Nanobody substitutions against a MaoC-like domain-containing protein

The target was a MaoC-like domain-containing protein from Pseudomonadota, with the sequence: MPCIQNLTFDEIELGQSAALTRTLSRADIDMFAAMSGDVNPAHMDEEFASSDIFHKFIAHGMWGGALISAVLGTELPGPGTIYLGQSLRFLRPIFLGDTVTVRVTVRGKNGNRHRVELDCELKNQDGNVVIEGTAEVVAPTEKICVERPTLPTVEVRRAETEVKPNSPDDQLPEAWQREGA

The starting nanobody, numbered sequentially rather than by an antibody scheme, was: QVQLQESGGGLVQAGGSLTLSCAVSGLTNSIDRMGWFRQAPGKEREFVAAILWASGKTYYTDSVKGRFTISRDNAKNTVFLQMNSLKPEDTAVYYCAAEVVTETTRYSGTFEFNYWGQGTQVTVSS

Modelled complex:
Amino acid sequence: MPCIQNLTFDEIELGQSAALTRTLSRADIDMFAAMSGDVNPAHMDEEFASSDIFHKFIAHGMWGGALISAVLGTELPGPGTIYLGQSLRFLRPIFLGDTVTVRVTVRGKNGNRHRVELDCELKNQDGNVVIEGTAEVVAPTEKICVERPTLPTVEVRRAETEVKPNSPDDQLPEAWQREGA
Amino acid sequence: QVQLQESGGGLVQAGGSLTLSCAVSGLTNSIDRMGWFRQAPGKEREFVAAILWASGKTYYTDSVKGRFTISRDNAKNTVFLQMNSLKPEDTAVYYCAAEVVTETTRYSGTFEFNYWGQGTQVTVSS
């Protein structure tokens, strides 16, 4: 029976590490934009993205930050972790279709209030670091093992508006019309 | 087949220095991180140091901080452990370890070094 199992402060050791691998999908971009309200054309507009120095759609920088949060909350330390702080530097864009490995590694422990400092790093499939940073958390003091939740299926749809039918201005751009995820 | 080969072990007097090296061959994918572990007779294997391959960030167990330095040569797929101010309690077999992601398998749970060397003996005499 699979479970999400945490690591307590006493179990956590310097240099201990956990990671998550994820490929940036168009659904991820659309969901993050819908959730955050960040409609920056670098993420949303095919013509802008194609004509820019990036040549492709890129992830919102904080999509990478959200993956760090996922590793901290599910793997190391996992359930029961209290997230205190985060620094991030965005070193390279994450392009649509890039596969990133998000890694957190224990840098230090402070027994006063069970604080753990972790280095955070995302690298792409080419081995280049795209995001780096640090996190500070309060590690759990009790062992937790709970059934792993299933990720929901999400669909992003255009909001209905007062516009003329079949107007090019009110049609969802092709970049938003993706299947799956 | 991925293989790790340690070298540089030996006998040294307390206060002395040694440099261990470990070369990786047979790679089909890039190295994610490398590390050194040690095992003294009758004891469990313990973590010594690690280095993230992409960033070069390093991590050490408390008992070796300030005395040992891990480093890498990306072009040669080789990791080094410079050991200074050696103490008799540093006597152990030292193992090189690598984490190599070999496919699109998701990382989940505890992440472990998946390739190990045969070990090299370090003996520190008093």
């Amino acid at each position: 029976m699979p479970c999400i199992q945490n690591l307590t402060f006493d179990e956590i050791e310097l240099g201990q590490s956990a990671a998550l691998t994820r490929t940036l999908s168009r659904a991820d971009i659309d969901m993050f934009a819908a959730m955050s309200g960040d409609v920056n054309p670098a993420h949303m507009d095919e013509e802008f993205a194609s004509s820019d120095i990036f040549h492709k759609f890129i992830a919102h920088g904080m999509w990478g930050g959200a993956l760090i949060s996922a590793v901290l909350g599910t793997e190391l330390p996992g359930p029961g972790t209290i997230y205190l702080g985060q620094s991030l530097r965005f070193l390279r864009p994450i392009f649509l279709g890039d596969t990133v490995t998000v890694r957190v590694t224990v840098r230090g422990k402070n027994g006063n209030r069970h604080r753990v400092e972790l280095d955070c790093e995302l690298k792409n499939q080419d081995g280049n670091v795209v995001i780096e940073g640090t996190a500070e958390v309060v590690a759990p003091t009790e062992k937790i093992c709970v059934e792993r939740p299933t990720l929901p299926t999400v669909e992003v749809r255009r909001a209905e508006t007062e516009v003329k039918p079949n107007s090019p201005d009110d049609q969802l751009p092709e970049a938003w019309q993706r299947e799956g995820a | 087949q991925v293989q790790l080969q340690e070298s540089g072990g030996g006998l040294v007097q307390a206060g002395g220095s040694l440099t261990l090296s470990c070369a990786v061959s047979g790679l089909t994918n890039s190295i994610d991180r490398m590390g050194w572990f040690r095992q003294a007779p009758g004891k469990e294997r313990e973590f010594v140091a690690a280095i993230l391959w992409a960033s070069g960030k390093t991590y050490y167990t408390d008992s070796v901080k300030g005395r040992f330095t891990i480093s890498r040569d990306n072009a040669k797929n080789t990791v080094f452990l410079q050991m200074n101010s050696l103490k008799p309690e540093d006597t152990a077999v030292y193992y090189c370890a690598a984490e190599v992601v070999t496919e699109t398998t998701r990382y989940s749970g505890t992440f472990e070094f998946n390739y190990w060397g045969q070990g090299t003996q370090v003996t520190v005499s008093s």

All structures and outcomes here were predicted, and none rests on a binding measurement.

The first mutant combined Tyr59Leu in the binder's CDR2 loop with Glu99Trp and Phe111Met in CDR3. Tyr59 had rested against target Gly15, Thr105, Arg107 and Asp119, hydrogen bonding to the aspartate. Glu99 had formed a salt bridge with target Arg103, and Phe111 had touched target Ala18 and Ala19. The result was a large predicted loss against the starting design, with no reliable binding pose. Removing a charge pair and two aromatic rings together probably took away too much support.

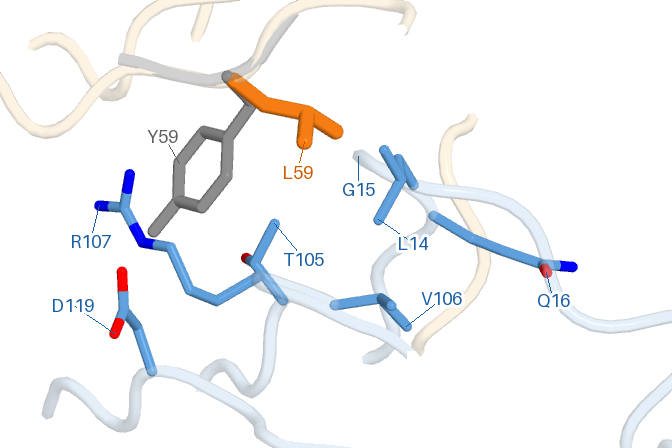
Tyr59Leu, with the old side chain gray, the new one orange, and target residues including Thr105, Arg107 and Asp119 blue. Only one of the repeated predictions is pictured each time, with dashes for its possible hydrogen bonds; the discussion ignores those that don't recur across predictions.

Ser108Arg and Thr110Gly were next made in CDR3 of the starting design. Ser108 had only grazed target Ala19 and Glu75, and Thr110 had no steady partner. The calculation favored this mutant, which became the running best. Arg108 hydrogen bonded to target Gln5, Gly110 paired backbone to backbone with target Ser17, and binder Phe111 now lay against target Glu13, Gly15 and Gln16. Glycine's flexibility may have let the loop settle, although neither substitution was tested alone.

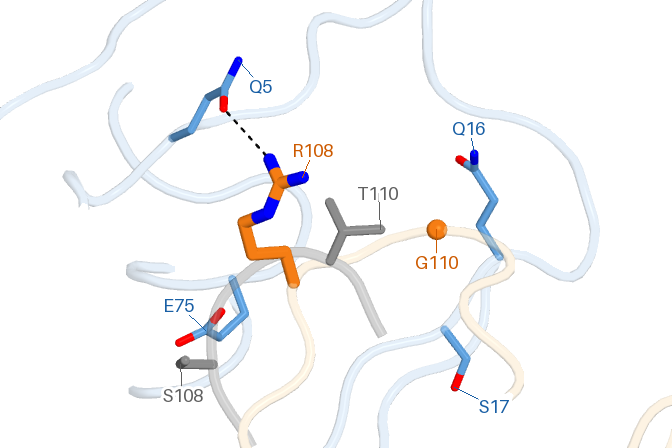
Ser108Arg and Thr110Gly with target Gln5, Gln16, Ser17 and Glu75.

Another mutant joined Ile31Phe in CDR1 to Tyr59Ala and Gly109Met. Ile31 had a backbone hydrogen bond with target Lys123, Tyr59 covered the patch around target Asp119, and Gly109 in CDR3 brushed target residues including Ser17 and Glu75. It was strongly disfavored by the calculation. No dependable pose emerged, perhaps because alanine could not replace the tyrosine ring or because the two larger residues crowded their loops.

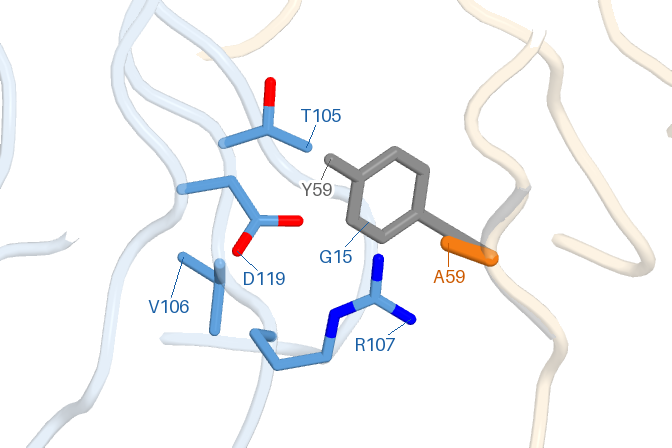
Tyr59Ala near target Gly15, Thr105, Arg107 and Asp119.

Asp32Asn was tried alone in CDR1, where the aspartate had formed a salt bridge with target Lys123. A large predicted loss followed, and the nanobody could not be placed with confidence. Asparagine is nearly the same size as aspartate but neutral, so the negative charge was probably what mattered.

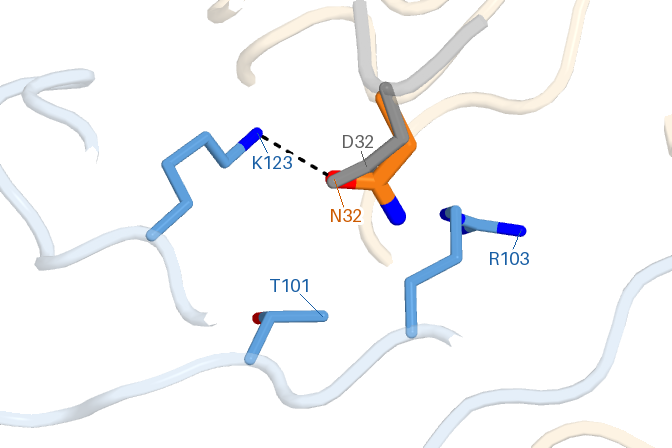
Asp32Asn with target Thr101, Arg103 and Lys123.

Asp32Leu was then paired with Tyr107Asn, changing the partner of target Lys123 and a CDR3 tyrosine that lightly touched target Ala18, Ala19 and Glu75. This mutant greatly underperformed in silico and had no clear pose. Leucine cannot form a salt bridge, which may have been enough to explain the result.

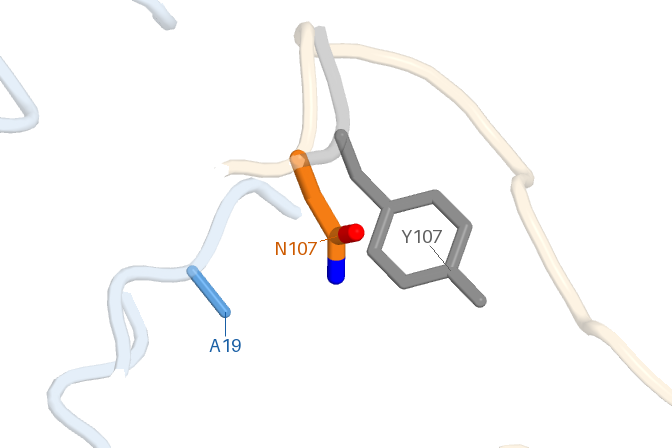
Tyr107Asn beside target Ala19.

The next mutant carried Asp32Tyr, Ala54Glu and Arg106Pro, one in each CDR. Asp32 and Ala54 had both contacted target Lys123, while Arg106 sat near the similarly charged target Arg148. The calculation strongly disfavored it and left the pose unresolved. The missing charge at binder position 32 was again a likely cause, though the glutamate's bulk or the proline's rigidity could have contributed.

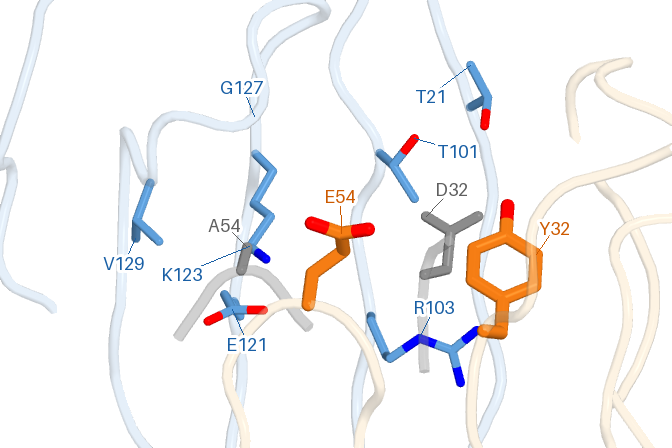
Asp32Tyr and Ala54Glu near target Arg103, Glu121 and Lys123.

Tyr107Ser, on its own, replaced the CDR3 ring that had skimmed target Ala18, Ala19 and Glu75. It gave a predicted gain and was carried forward. Ser107 hydrogen bonded to the backbone of target Ala19 through both its backbone and its hydroxyl. Binder Val101 also reached target Thr101, and binder Thr102 gained a backbone hydrogen bond with target Thr21. The small side chain apparently let CDR3 lie closer along this target strand.

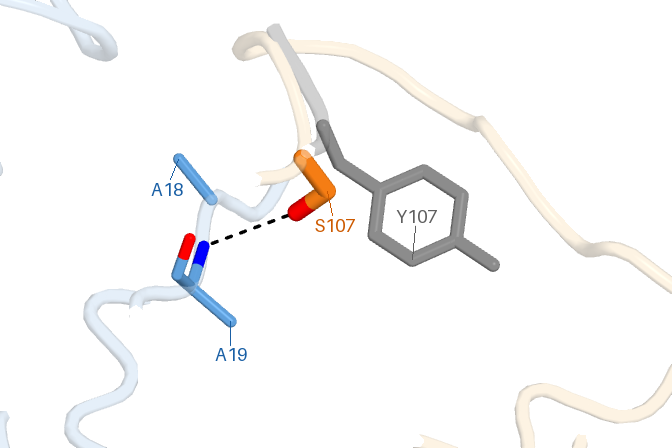
Tyr107Ser with target Ala18 and Ala19.

Asp32Glu, Thr104Phe and Arg106Gly came together. In the running best, Asp32 bridged target Arg103 and Lys123, Thr104 in CDR3 had no steady contact, and Arg106 lay against target Leu20 and formed a salt bridge with target Glu75. The mutant underperformed in silico. Glu32 kept both bridges and Phe104 paired with the backbone of target Thr21, but Gly106 only grazed Leu20, and binder Ile31 lost its bond to Lys123. Either the missing arginine or a shift in CDR1 could have been responsible.

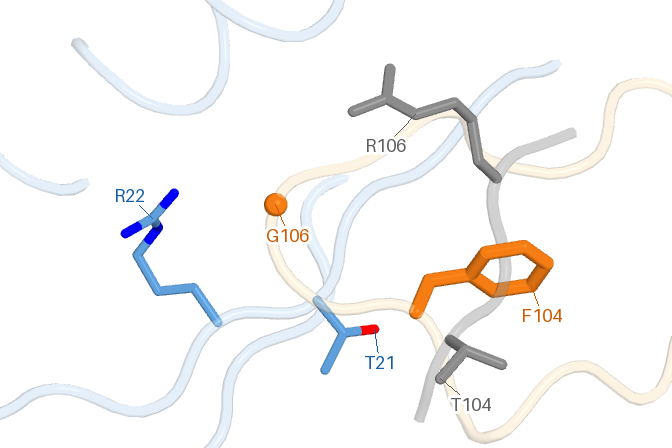
Arg106Gly and Thr104Phe with target Thr21 and Arg22.

Arg33Ile in CDR1 was combined with Thr102Leu in CDR3. Arg33 had pressed against target Arg103, another positive residue, and Thr102 had its backbone bond with target Thr21. The prediction was essentially unchanged, so neither was kept. Ile33 still touched Arg103 and Leu102 met target Thr99 and Gln125, but binder Leu52 and Val101 lost packing contacts. Those losses may have offset any relief from charge repulsion.

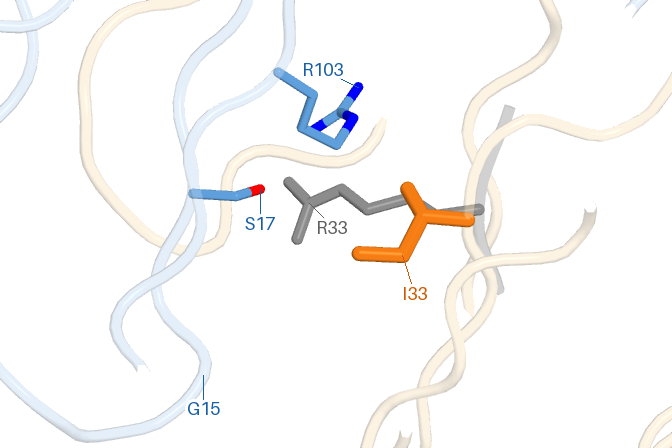
Arg33Ile with target Gly15, Ser17 and Arg103.

Phe111Val changed the CDR3 ring lying across target Glu13, Gly15 and Gln16. The predicted loss was large. Val111 found no steady contact, and binder Thr102 and Thr105 lost their backbone bonds with target Thr21. Valine was probably too short to reach the surface, and the distant losses suggested that the ring had helped anchor the loop.

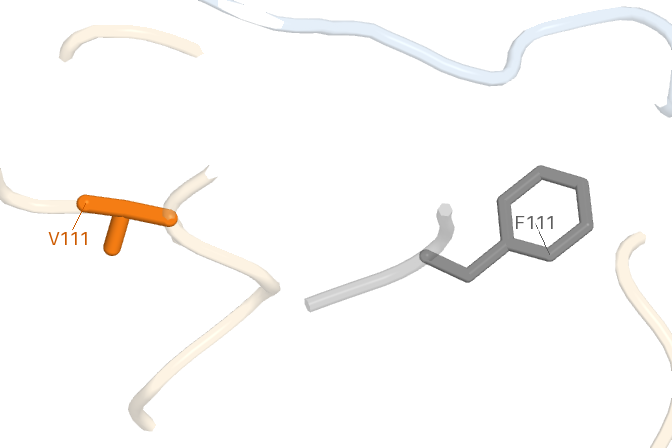
Phe111Val, with no target residue close enough to be drawn.

Gly110Arg added a side chain where the binder's backbone paired with target Ser17. This mutant was heavily disfavored by the calculation. Arg110 kept the pairing and touched target Leu7, but CDR3 lost its backbone bonds with target Thr21 and its salt bridge to target Glu75. Accommodating the arginine seems to have displaced other parts of the loop.

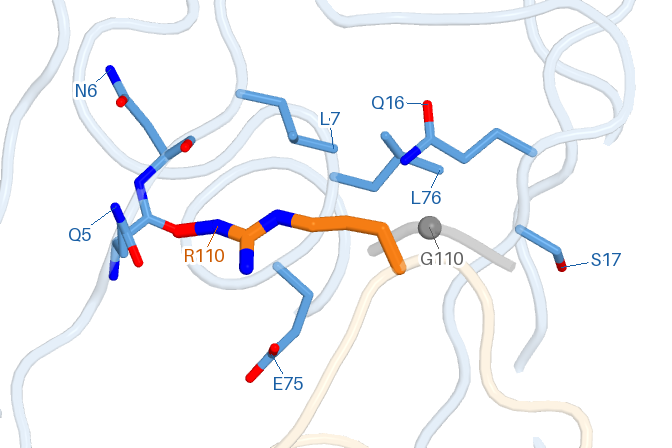
Gly110Arg near target Leu7, Ser17 and Glu75.

Arg33Ile returned, now with Thr104Gly and Phe113Tyr in CDR3. Arg33 still lay against target Arg103, while the other two residues had no steady partners. The mutant outperformed the running best in silico and replaced it. Ile33 contacted Arg103 without a like charge, Gly104 grazed target Thr21, and Tyr113 made no lasting contact. Binder Glu103 and Arg106 gained hydrogen bonds to target Thr23 and Thr74, respectively, although binder Leu52 and Val101 lost packing. Less repulsion and a more flexible loop may both have helped, but no substitution could be credited alone.

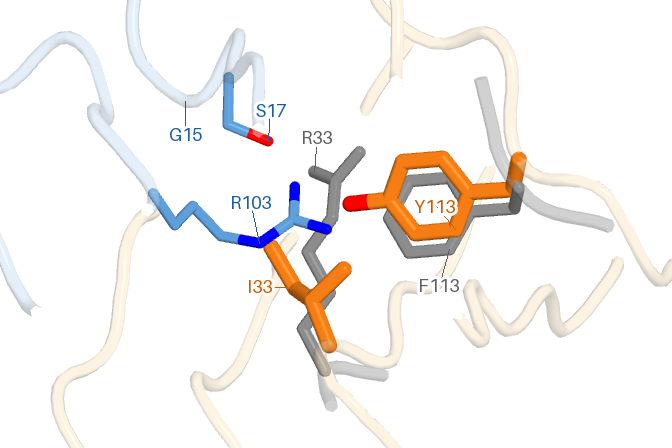
Arg33Ile and Phe113Tyr with target Gly15, Ser17 and Arg103.

Tyr59Glu, Val101Leu and Arg106Met were made on that design. Tyr59 had hydrogen bonded to target Asp119, Val101 lightly touched the area around target Thr101, and Arg106 engaged target Leu20, Thr74 and Glu75. The outcome was a large predicted loss, without a trustworthy pose. Glutamate would plausibly be repelled by Asp119, and methionine could not preserve the salt bridge to Glu75.

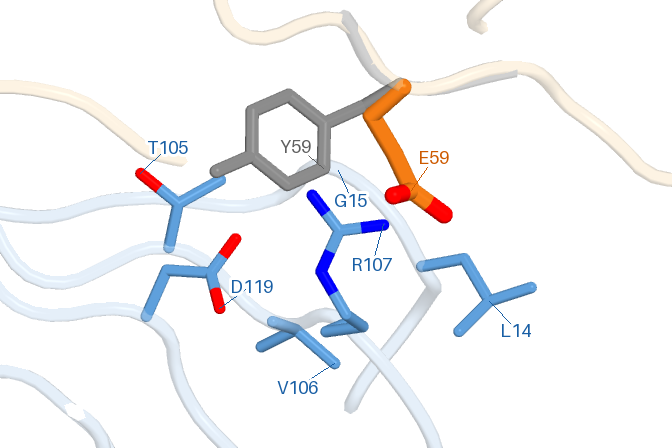
Tyr59Glu near target Gly15, Thr105, Arg107 and Asp119.

Ile31Leu and Asp32Tyr altered neighbors in CDR1. Ile31 had its backbone bond with target Lys123, and Asp32 bridged that lysine and target Arg103. The pair underperformed by a wide margin in silico, and no pose was well defined. This fitted the pattern of every mutant that removed the negative charge from binder position 32.

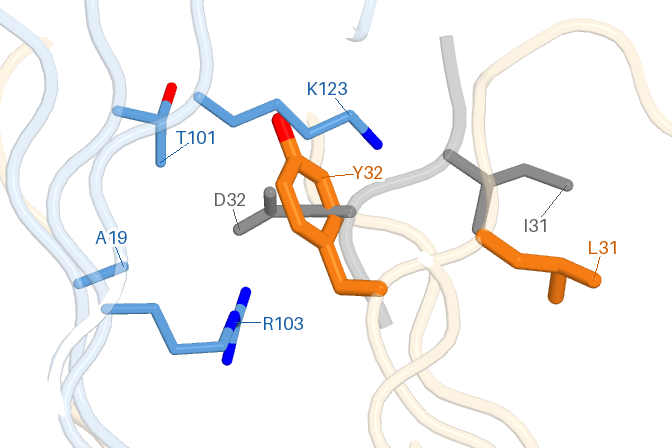
Asp32Tyr and Ile31Leu with target Ala19, Thr101, Arg103 and Lys123.

Ile31Val, Ile33Gln and Thr102Leu followed. The isoleucines had contacted target Lys123 and Arg103, respectively, and Thr102 only brushed target Thr21. The calculation showed no clear preference, and the running best stayed. Gln33 touched Arg103 and hydrogen bonded to target Ser17, while Leu102 made a backbone bond with Thr21. However, Val31 scarcely reached Lys123, binder Asp32 lost its bridge to Arg103, and binder Gly110 lost its pairing with Ser17. The changes appeared to cancel.

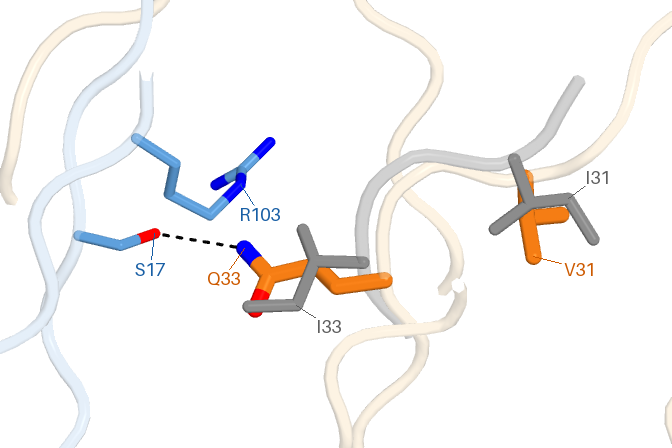
Ile33Gln and Ile31Val with target Ser17 and Arg103.

Asn29Phe changed a CDR1 residue with no steady target contact. It was about neutral in silico and was not kept. Phe29 likewise found no partner, which probably explained the indifference, although the backbone bond between binder Gly110 and target Ser17 was lost.

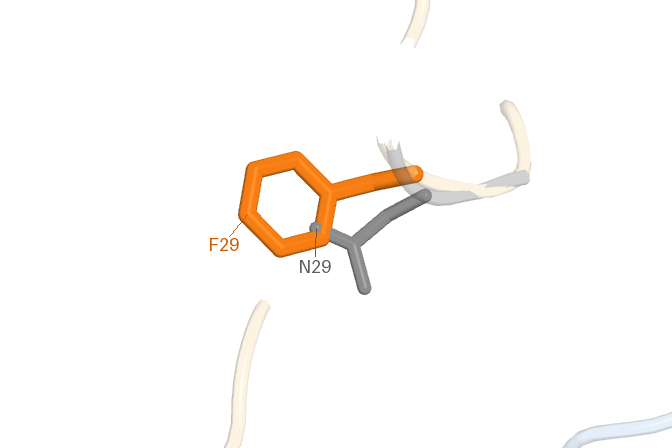
Asn29Phe, with no target residue near enough to be shown.

Leu52Phe and Thr58Asp were paired in CDR2. Leu52 had lightly touched target Arg103, Thr105 and Glu121, and Thr58 had just reached target Arg107. The calculation strongly disfavored this mutant and gave no reliable pose. Such light contacts did not explain so large an effect, though crowding by the ring was one possibility.

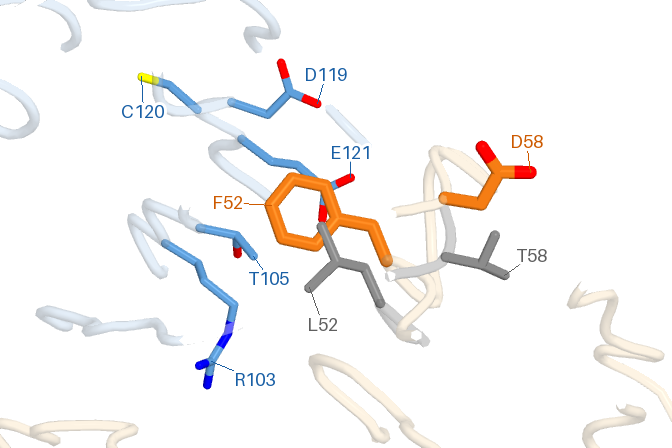
Leu52Phe and Thr58Asp near target Arg103, Thr105, Asp119 and Glu121.

Leu52His and Arg106Gln changed that same leucine and the CDR3 arginine that engaged target Leu20, Thr74 and Glu75. A predicted loss resulted. His52 hydrogen bonded to target Thr105 and Glu121, while Gln106 kept the packing but held Glu75 by a hydrogen bond in place of a salt bridge. Losing the charge pair may have outweighed the histidine's new bonds, although the two effects were not separated.

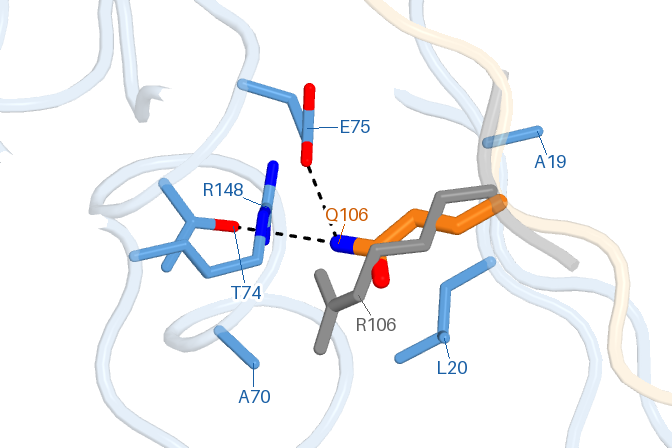
Arg106Gln near target Leu20, Thr74, Glu75 and Arg148.

The overall best design carried Arg33Ile, Thr104Gly, Tyr107Ser, Ser108Arg, Thr110Gly and Phe113Tyr. It far outperformed the start in silico and had a confidently predicted interface. Its sequence was: QVQLQESGGGLVQAGGSLTLSCAVSGLTNSIDIMGWFRQAPGKEREFVAAILWASGKTYYTDSVKGRFTISRDNAKNTVFLQMNSLKPEDTAVYYCAAEVVTEGTRSRGGFEYNYWGQGTQVTVSS

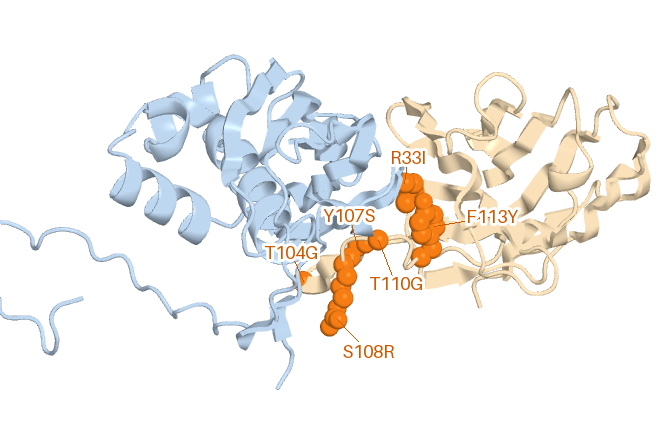
The final complex, with the target pale blue, the binder pale orange and the side chains that differ from the start as orange spheres.

The predictions favored a binder that met target Arg103 and Lys123 with negative charge, supplied by Asp32 and Glu99, and the best design placed uncharged Ile33 beside them. In CDR2 it kept the ring and hydroxyl of Tyr59 at target Asp119, with support from binder Ser55 at target Glu121 and binder Lys57 at target Glu132.

In CDR3, the predictions favored backbone pairing along a target strand, with binder Thr105, Ser107 and Gly110 bonded to target Thr21, Ala19 and Ser17, respectively. A small polar residue suited binder position 107, glycine suited 110, and an aromatic ring suited 111, while arginine at 106 reached Glu75 on a target helix.

The clearest things to avoid in the binder, each disfavored as a single substitution, were neutralizing Asp32, putting a bulky residue at 110 and shrinking Phe111. Every mutant that replaced binder Tyr59, Arg106 or Leu52 was also disfavored, although other substitutions always accompanied those changes.